User: How can an antibody grip a site where exposed strand backbone, polar side chains and charges of both signs lie beside small nonpolar patches? Burying those polar groups means replacing the hydrogen bonds they make with water.

The target is a DUF35 domain-containing protein from Chromobacteriaceae: MLSTVCADEFTKRLGQTCLFECSQGTTLRLTIQAVELRPLARLPRKPAGRTPFVVALVSEEPTVLADAVGRLSFTAPDKPGPALEQVWIGRVIPAGRDPAFAYFQLPFN

The starting antibody Fv is: VH: QITLKESGPTLVKPTQTLTLTCTVSGFSLTYSNINWIRQPPGKALEWLGVIYYDGDKDYNAAFMSRLTITKDNSKNQVVLTMNNMDPVDTATYYCARPIVPNKLDFLKYWGQGTLVTVSS VL: DIQMTQSPSSLSASVGDRVTITCKASQDISVRLAWYQQKPGKAPKLLIYDASWRRTGVPDRFSGSGYGTDFTFTISSLQPEDIATYFCQQTYSTPPTFGQGTKLEIK

A model of the two together, with the target as the first chain:
């Protein structure tokens, strides 16, 4: 489940390609660019659990996709492999990065 | 259209310094890393080094004592300098850019390459 | 440095044959491996990255697989235009290193 996903699932895959499939059938290849731990993002009364983190993703091709929910697969299309269901990604501004590419974040609180 | 093109001398004498220029188009050096790779005739490719978007550098330890990579973002140029050339340094030299900007990864965009011959 | 060992070093096959080339890494590189095609006098062309992701525009007959130390590149039905040298590259750790290449010829 998404609530048990830890940063290590992404840090072990830094630089690798993943596939995002939104519910309308649109697919997007993304590169896992960075993982940023957010330990100060913990809710004050939430029981101890995973450290919150954000995954930085970059689109490998141009896209008009904005914020979306979909399936994130860690293997090439048509191959069985691990995937996360109902993952939210949010489009962010380039912020000093190449503006020809689309950038996304994937938070896990 | 993303392009890279290597230019510089094709013949260098032993002990001389090689200077090659990679001229890029279709993207900005302020966001991209540029790699230098060479290929001796009939042999495997050898990674020489990279200059990052922010100007930082990494060199292959085998070459780092005589290798310098610099750039001028405003001129779209990356410069390779290799001192004390030897006949074993005869190779085709390439500059290349990865699939996504800022990523040390697989090289999607290559220049056409330039053959440098080192002989007396 | 991570050594990449390709097998075979050369290969001769007929049009329509299935061709398989292997690449072995001296240590675990996860999926951080690419396959390039290089024709004489030309720059390398990236075909497959991260072991199995085919670059956009690369024909379906080219495929790759593997994880860890053992990687395979396959041409499912060899075409005349596939005459080239093929080589792998790891980018798991610096310096990125390349296999010595496999020269592919048509009988």
């Amino acid at each position: 489940m998404l609530s048990t996903v830890c940063a290590d699932e992404f840090t072990k895959r830094l630089g690798q390609t993943c596939l995002f499939e939104c519910s309308q059938g649109t697919t997007l290849r993304l590169t896992i660019q960075a993982v940023e731990l957010r330990p100060l993002a913990r809710l004050p009364r939430k029981p101890a659990g995973r450290t919150p983190f954000v995954v930085a993703l970059v689109s490998e091709e141009p896209t008009v996709l904005a914020d979306a929910v979909g399936r994130l697969s860690f293997t090439a299309p048509d191959k069985p492999g691990p995937a996360l269901e109902q993952v939210w990604i949010g489009r962010v501004i380039p912020a000093g990065r190449d503006p020809a590419f689309a950038y996304f974040q994937l938070p896990f609180n | 259209q993303i392009t890279l093109k290597e230019s510089g001398p094709t013949l260098v004498k032993p002990t001389q310094t090689l200077t090659l220029t990679c001229t890029v188009s279709g993207f900005s050096l302020t966001y991209s890393n540029i790699n230098w790779i060479r290929q001796p005739p009939g042999k495997a490719l050898e990674w020489l080094g990279v200059i990052y978007y922010d100007g930082d550098k990494d060199y292959n330890a085998a070459f780092m004592s005589r290798l310098t990579i610099t750039k001028d973002n405003s001129k779209n140029q990356v410069v390779l300098t290799m001192n004390n050339m030897d006949p074993v340094d005869t190779a085709t030299y390439y500059c290349a850019r990865p699939i996504v900007p800022n990523k040390l990864d697989f090289l999607k965009y290559w220049g056409q390459g330039t053959l440098v011959t080192v002989s007396s | 440095d991570i050594q990449m060992t390709q097998s075979p070093s050369s290969l001769s096959a007929s049009v329509g044959d299935r061709v398989t080339i292997t690449c072995k890494a001296s240590q675990d590189i996860s999926v951080r491996l690419a396959w390039y095609q290089q024709k004489p006098g030309k720059a390398p062309k990236l075909l497959i990255y991260d072991a199995s992701w085919r670059r956009t525009g690369v024909p379906d007959r080219f495929s790759g697989s593997g994880y860890g130390t053992d990687f395979t590149f396959t041409i499912s039905s060899l075409q005349p235009e596939d005459i080239a040298t093929y080589f792998c590259q790891q980018t798991y750790s610096t310096p990125p290193t390349f296999g010595q290449g496999t020269k592919l010829e048509i009988k």

Model: Each binding verdict comes from assessing a predicted interface, so structures and outcomes are computed, not measured. H: and L: mark the antibody's heavy and light chains, and residues without a prefix belong to the target. Numbering is sequential along each chain.

User: H:Asn102, in CDR-H3, has no steady contact with the target. Is the H:N102W variant a stronger binder than the starting design?

Model: No, it is predicted to be much weaker, with no reliable bound arrangement. Tryptophan may be too bulky for the space beside this loop.

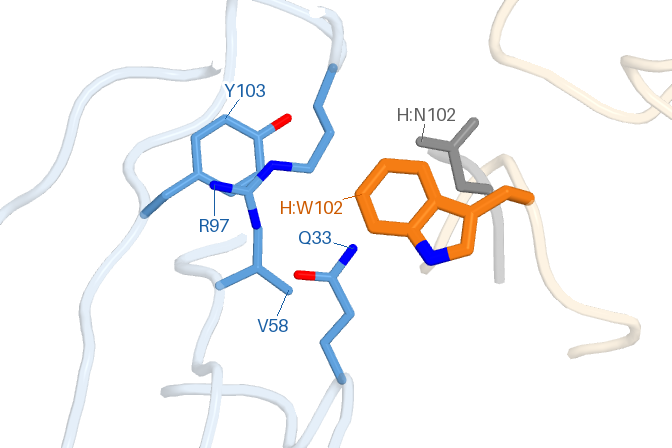
H:N102W near target Gln33, Val58, Arg97 and Tyr103, with the old side chain gray, the new one orange and target residues blue. In every panel, a dashed line is a polar contact in that particular model; the text follows the consensus of the predictions, so the two can differ.

User: L:Trp53, in CDR-L2, lies against Thr17, Cys18, Leu19, Arg29 and the loop from Thr75 to Pro77. Is binding preserved, improved, or reduced following L:W53R?

Model: Greatly reduced in the prediction, and the antibody cannot be placed with confidence. Arginine probably cannot replace the broad indole surface, and it brings positive charge near Arg29.

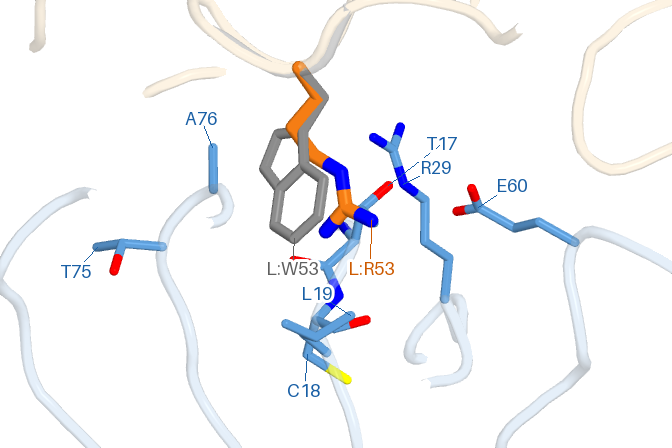
L:W53R, overlaid on the earlier pose, with target Thr17, Leu19, Arg29 and Thr75.

User: H:Lys103 touches Gly15 and hydrogen-bonds to its backbone, while L:Asp50 bonds to the backbone and side chain of Thr17. Compared with the running best, does H:K103T with L:D50L improve binding?

Model: No, predicted binding declines steeply, and no clear binding mode emerges. Lost hydrogen bonds to the strand are a plausible cause, though the two changes cannot be separated.

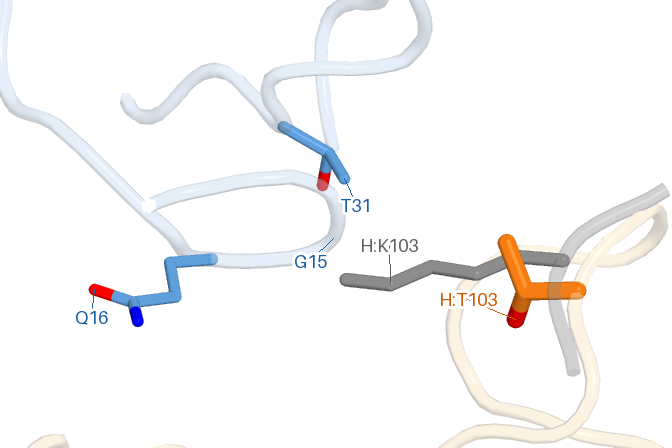
H:K103T, overlaid on the earlier pose, with target Gly15, Gln16 and Thr31.

User: H:Tyr31, in CDR-H1, rests on the loop residues Arg97, Asp98 and Pro99. Does H:Y31D, together with L:D50Y at the Thr17 contact, make a weaker or stronger partner?

Model: Much weaker, it appears from the model, which gives no dependable complex. Aspartate might repel Asp98, or tyrosine might crowd the strand.

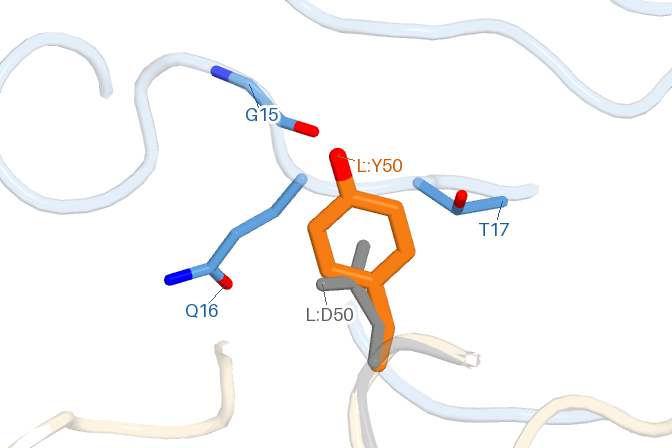
L:D50Y, overlaid on the earlier pose, with target Gly15, Gln16 and Thr17.

User: H:Pro101, in CDR-H3, sits against Asp98 and Phe101. Is the H:P101W variant a stronger binder than the running best?

Model: No, it is predicted to be about equivalent and is not kept. Tryptophan meets Gln33 and Arg97 instead. Meanwhile, H:Lys108 gains a salt bridge to Glu60, and L:Tyr49 loses its hydrogen bond and packing there. The gains and losses may cancel.

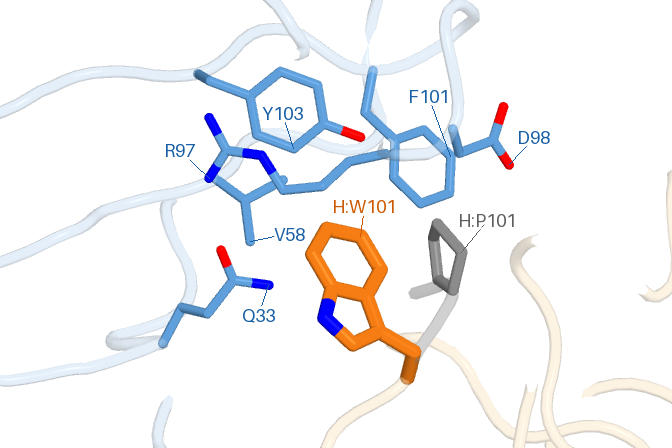
H:P101W with target Gln33, Arg97, Asp98 and Phe101.

User: L:Thr56, in CDR-L2, only grazes Glu61. Is binding preserved, improved, or reduced when L:T56L accompanies H:Y31T, which removes the ring lying on Arg97 to Pro99?

Model: Sharply reduced, according to the prediction, with the antibody's placement uncertain. Threonine may cover too little of that loop, but the leucine could equally be responsible.

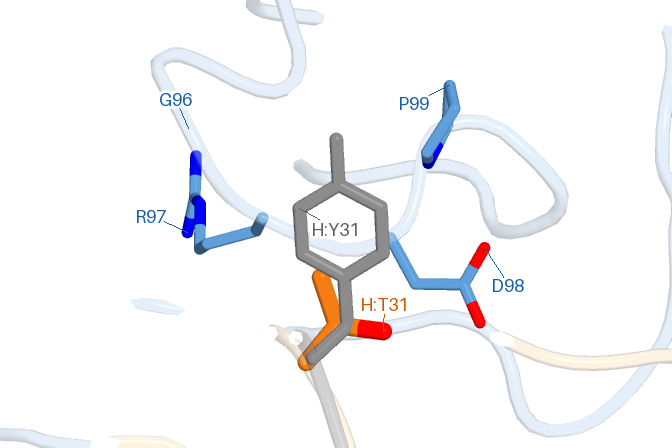
H:Y31T, overlaid on the earlier pose, with target Gly96 to Pro99.

User: Does L:T56F alone, at that same glancing contact with Glu61, improve on the running best?

Model: No, computed binding falls a long way, and no trustworthy pose remains. A large hydrophobic group may suit this charged edge poorly, though so faint a contact hardly explains the loss.

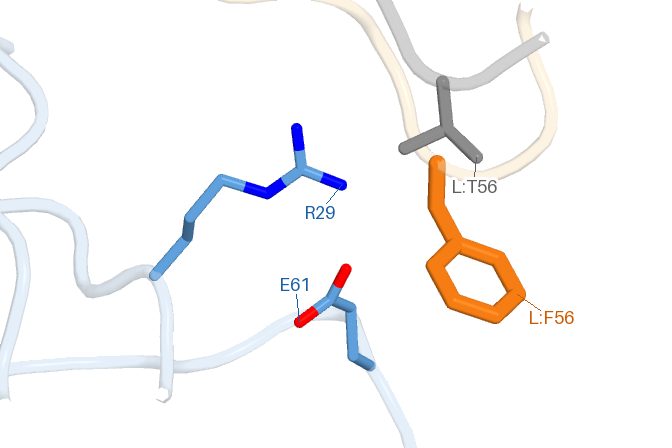
L:T56F with target Arg29 and Glu61.

User: H:Y31H puts a different ring where tyrosine meets Arg97, Asp98 and Pro99. Is this a weaker or stronger partner?

Model: Apparently neither, as modelled, so tyrosine stays. Histidine still leans on Asp98 and adds a hydrogen bond to the Gly96 backbone, which may offset its smaller footprint.

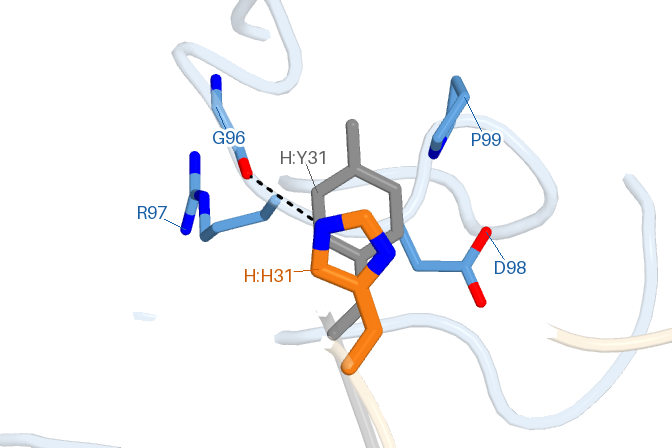
H:Y31H with target Gly96, Arg97, Asp98 and Pro99.

User: L:Thr91, in CDR-L3, makes no consistent target contact. Is the L:T91I variant a stronger binder?

Model: Yes, it is predicted to be stronger and becomes the running best. Isoleucine makes no consistent contact either, so the contacts do not explain the gain. Better packing within the antibody is one possibility.

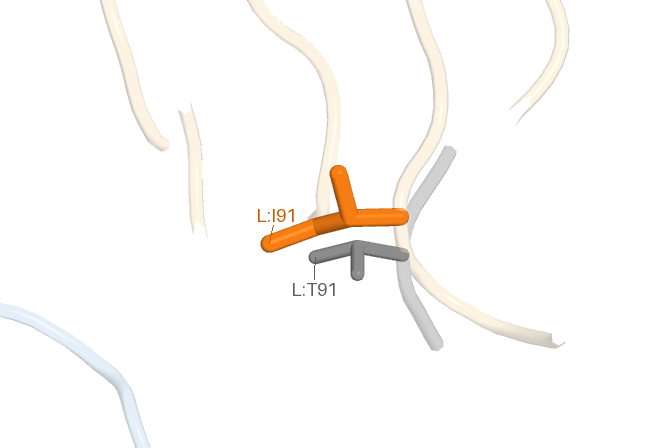
L:T91I, with no target residue close enough to draw.

User: In this new running best, H:Asn102 hydrogen-bonds to Gln33, while H:Thr30 in CDR-H1 has no steady target partner. Is binding preserved, improved, or reduced following H:T30I with H:N102L?

Model: Improved in the prediction, and both changes carry forward. H:Ile30 still makes no steady contact, while H:Leu102 nestles against Gly15, Thr31 and Gln33. Leucine plausibly fills a space too small for tryptophan, but neither change is tested alone, so the credit belongs to the pair.

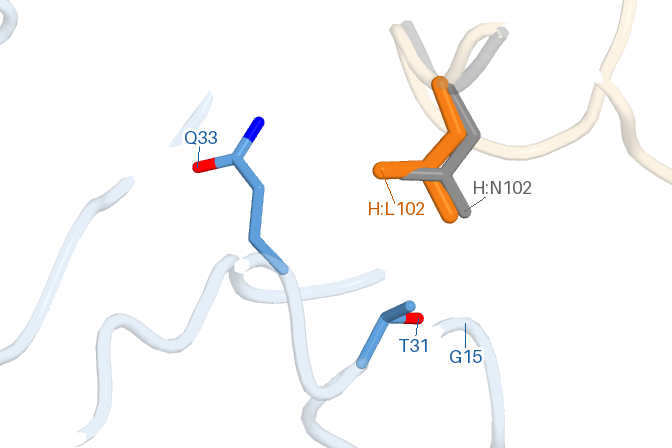
H:N102L with target Gly15, Thr31 and Gln33.

User: L:Trp53 spans Thr17 to Leu19, Arg29 and Thr75 to Pro77, and the backbone of L:Arg54 hydrogen-bonds to Arg29. Does L:W53F with L:R54E improve on the running best?

Model: No, expected binding declines heavily, with no well-defined complex. Phenylalanine may be too small to span the patch, and the charge reversal may disturb CDR-L2. Either could account for it.

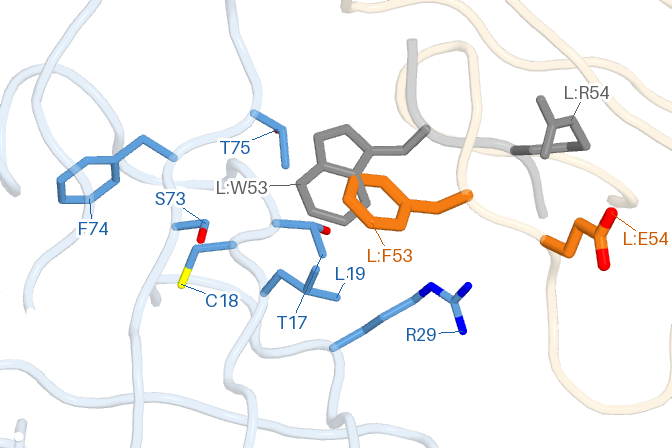
L:W53F and L:R54E with target Thr17, Leu19, Arg29 and Thr75.

User: L:W53S alone removes the ring from that same patch. Is the variant a weaker or stronger partner?

Model: Far weaker, the prediction suggests, and its docking is unresolved. With both serine and arginine faring badly, the indole's broad, flat surface is probably what matters.

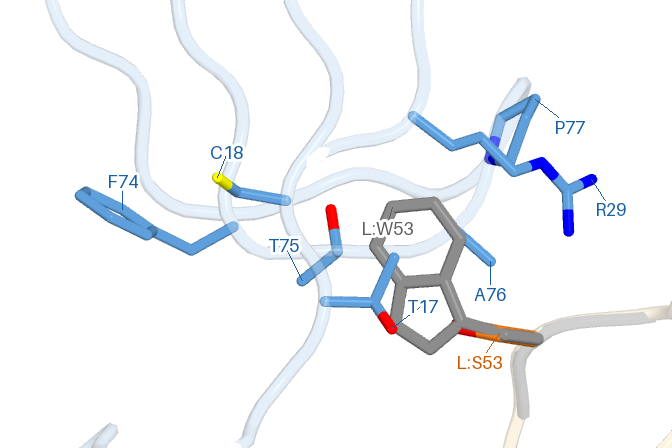
L:W53S, overlaid on the earlier pose, with target Thr17, Arg29 and Phe74 to Pro77.

User: L:Asp50 now touches Gln16 and hydrogen-bonds to the Thr17 backbone. Is the L:D50N variant a stronger binder?

Model: No, it is computed to be much weaker. Asparagine bonds to the Gly15 backbone and to Thr17. Elsewhere, H:Tyr31 reaches Gly96, and H:Arg97 gains a salt bridge to Asp98 and contact with Phe101. However, H:Val100 leaves Glu60 and Phe101, and L:Arg32 leaves Gln16. Since asparagine is nearly the same size as aspartate, the charge may be what keeps the interface aligned. New hydrogen bonds need not mean a better design.

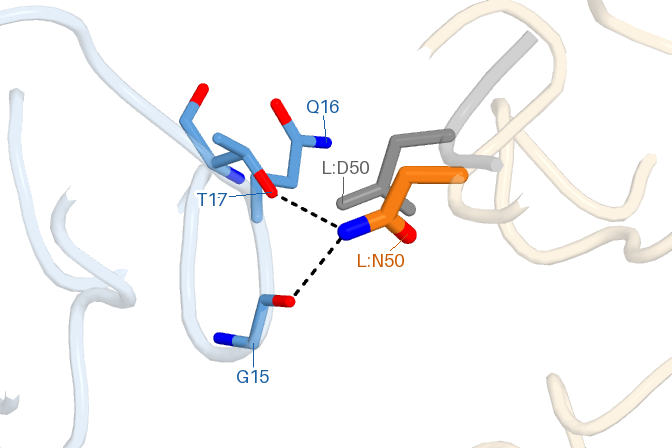
L:D50N with target Gly15, Gln16 and Thr17.

User: The framework residue L:Tyr49 lies against Thr17 and Glu60 and hydrogen-bonds to Arg29 and Glu60. Is binding preserved, improved, or reduced following L:Y49R?

Model: Severely reduced in the model, leaving no credible pose. Arginine could in principle pair with Glu60, but it gives up the aromatic ring and may repel Arg29.

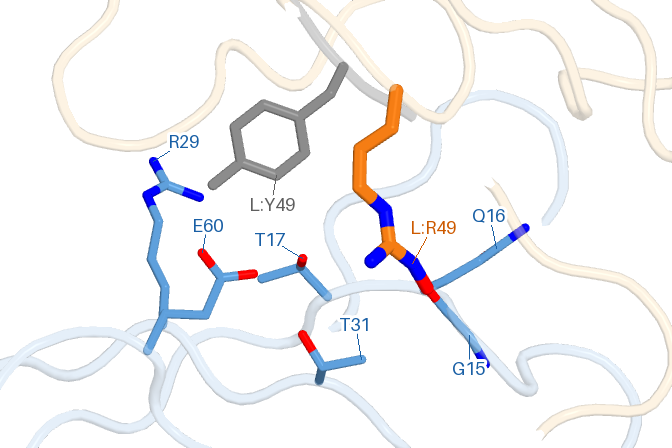
L:Y49R with target Thr17, Arg29 and Glu60.

User: L:Arg55, in CDR-L2, just brushes Arg29. Compared with the running best, does L:R55Y improve binding?

Model: No, predicted binding drops sharply, and the bound arrangement is uncertain. That marginal contact does not explain it, but the arginine may help shape its own loop.

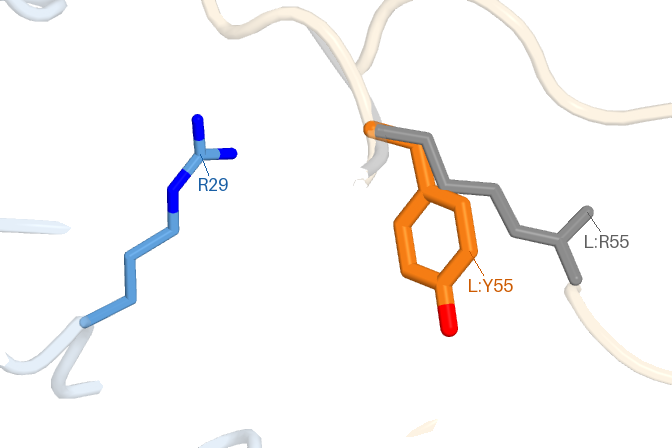
L:R55Y, overlaid on the earlier pose, with target Arg29.

User: L:D50G removes the side chain that meets Gln16 and the Thr17 backbone. Is this a weaker or stronger partner?

Model: Much weaker, it appears, with no convincing complex predicted. Glycine, like every other replacement tried here, lacks the carboxylate, which again suggests a need for that group.

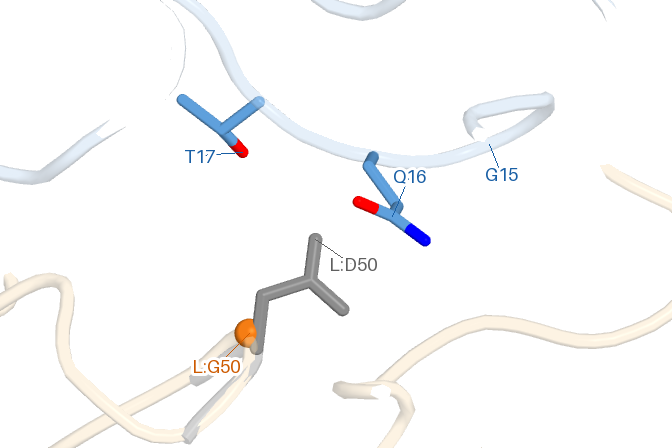
L:D50G, overlaid on the earlier pose, with target Gly15, Gln16 and Thr17.

User: H:Ile99, in CDR-H3, rests against Glu60. Is the H:I99R variant a stronger binder than the running best?

Model: Yes, it is predicted to be stronger, and the change is kept. Arginine retains the packing and adds a salt bridge to Glu60. H:Lys108 also pairs with Glu60, while L:Tyr49 lets go of it and H:Val100 loses Phe101. The same exchange of Glu60 partners accompanies H:P101W without benefit, so arginine's own salt bridge is the likelier source of the gain.

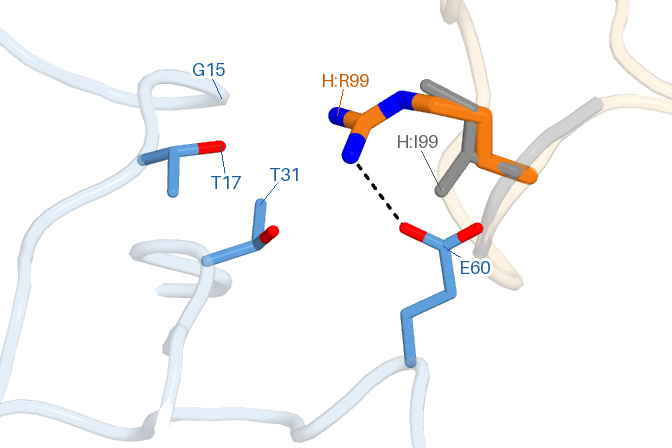
H:I99R with target Gly15, Thr17, Thr31 and Glu60.

User: Which design is best overall?

Model: The one carrying L:T91I, H:T30I, H:N102L and H:I99R. It is predicted to bind far better than the start, and its interface is modelled with confidence.

Its sequence is: VH: QITLKESGPTLVKPTQTLTLTCTVSGFSLIYSNINWIRQPPGKALEWLGVIYYDGDKDYNAAFMSRLTITKDNSKNQVVLTMNNMDPVDTATYYCARPRVPLKLDFLKYWGQGTLVTVSS VL: DIQMTQSPSSLSASVGDRVTITCKASQDISVRLAWYQQKPGKAPKLLIYDASWRRTGVPDRFSGSGYGTDFTFTISSLQPEDIATYFCQQIYSTPPTFGQGTKLEIK

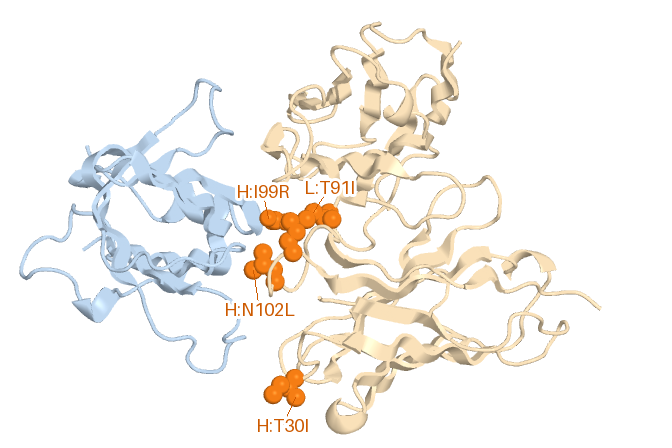
The whole final complex, with the target pale blue, the antibody pale orange and side chains that differ from the start as orange spheres.

User: What does this target want from a binder?

Model: On the light chain, the predictions favor the broad aromatic L:Trp53 between the strands and the Thr75 to Pro77 loop, the small acidic L:Asp50 beside Gln16, and L:Tyr49 against Thr17 and Arg29. L:Arg32 supplies a hydrogen bond to the Gly15 backbone, though no design varies it.

On the heavy chain, they favor positive charge facing Glu60, from H:Arg99 alongside H:Lys108, and modestly sized nonpolar side chains on the strands, from H:Val100 to H:Leu102, although H:Pro101 tolerates tryptophan. The evidence for the leucine is shared with H:Ile30, which, like the helpful L:Ile91, has no steady target contact. Against the Asp98 loop, H:Tyr31 and histidine serve about equally.

The predictions argue against replacing L:Trp53 or L:Asp50, swapping L:Tyr49 for arginine, or putting tryptophan where H:Leu102 sits. They also disfavor aromatic replacements for L:Arg55 and L:Thr56, even though those residues scarcely touch the target.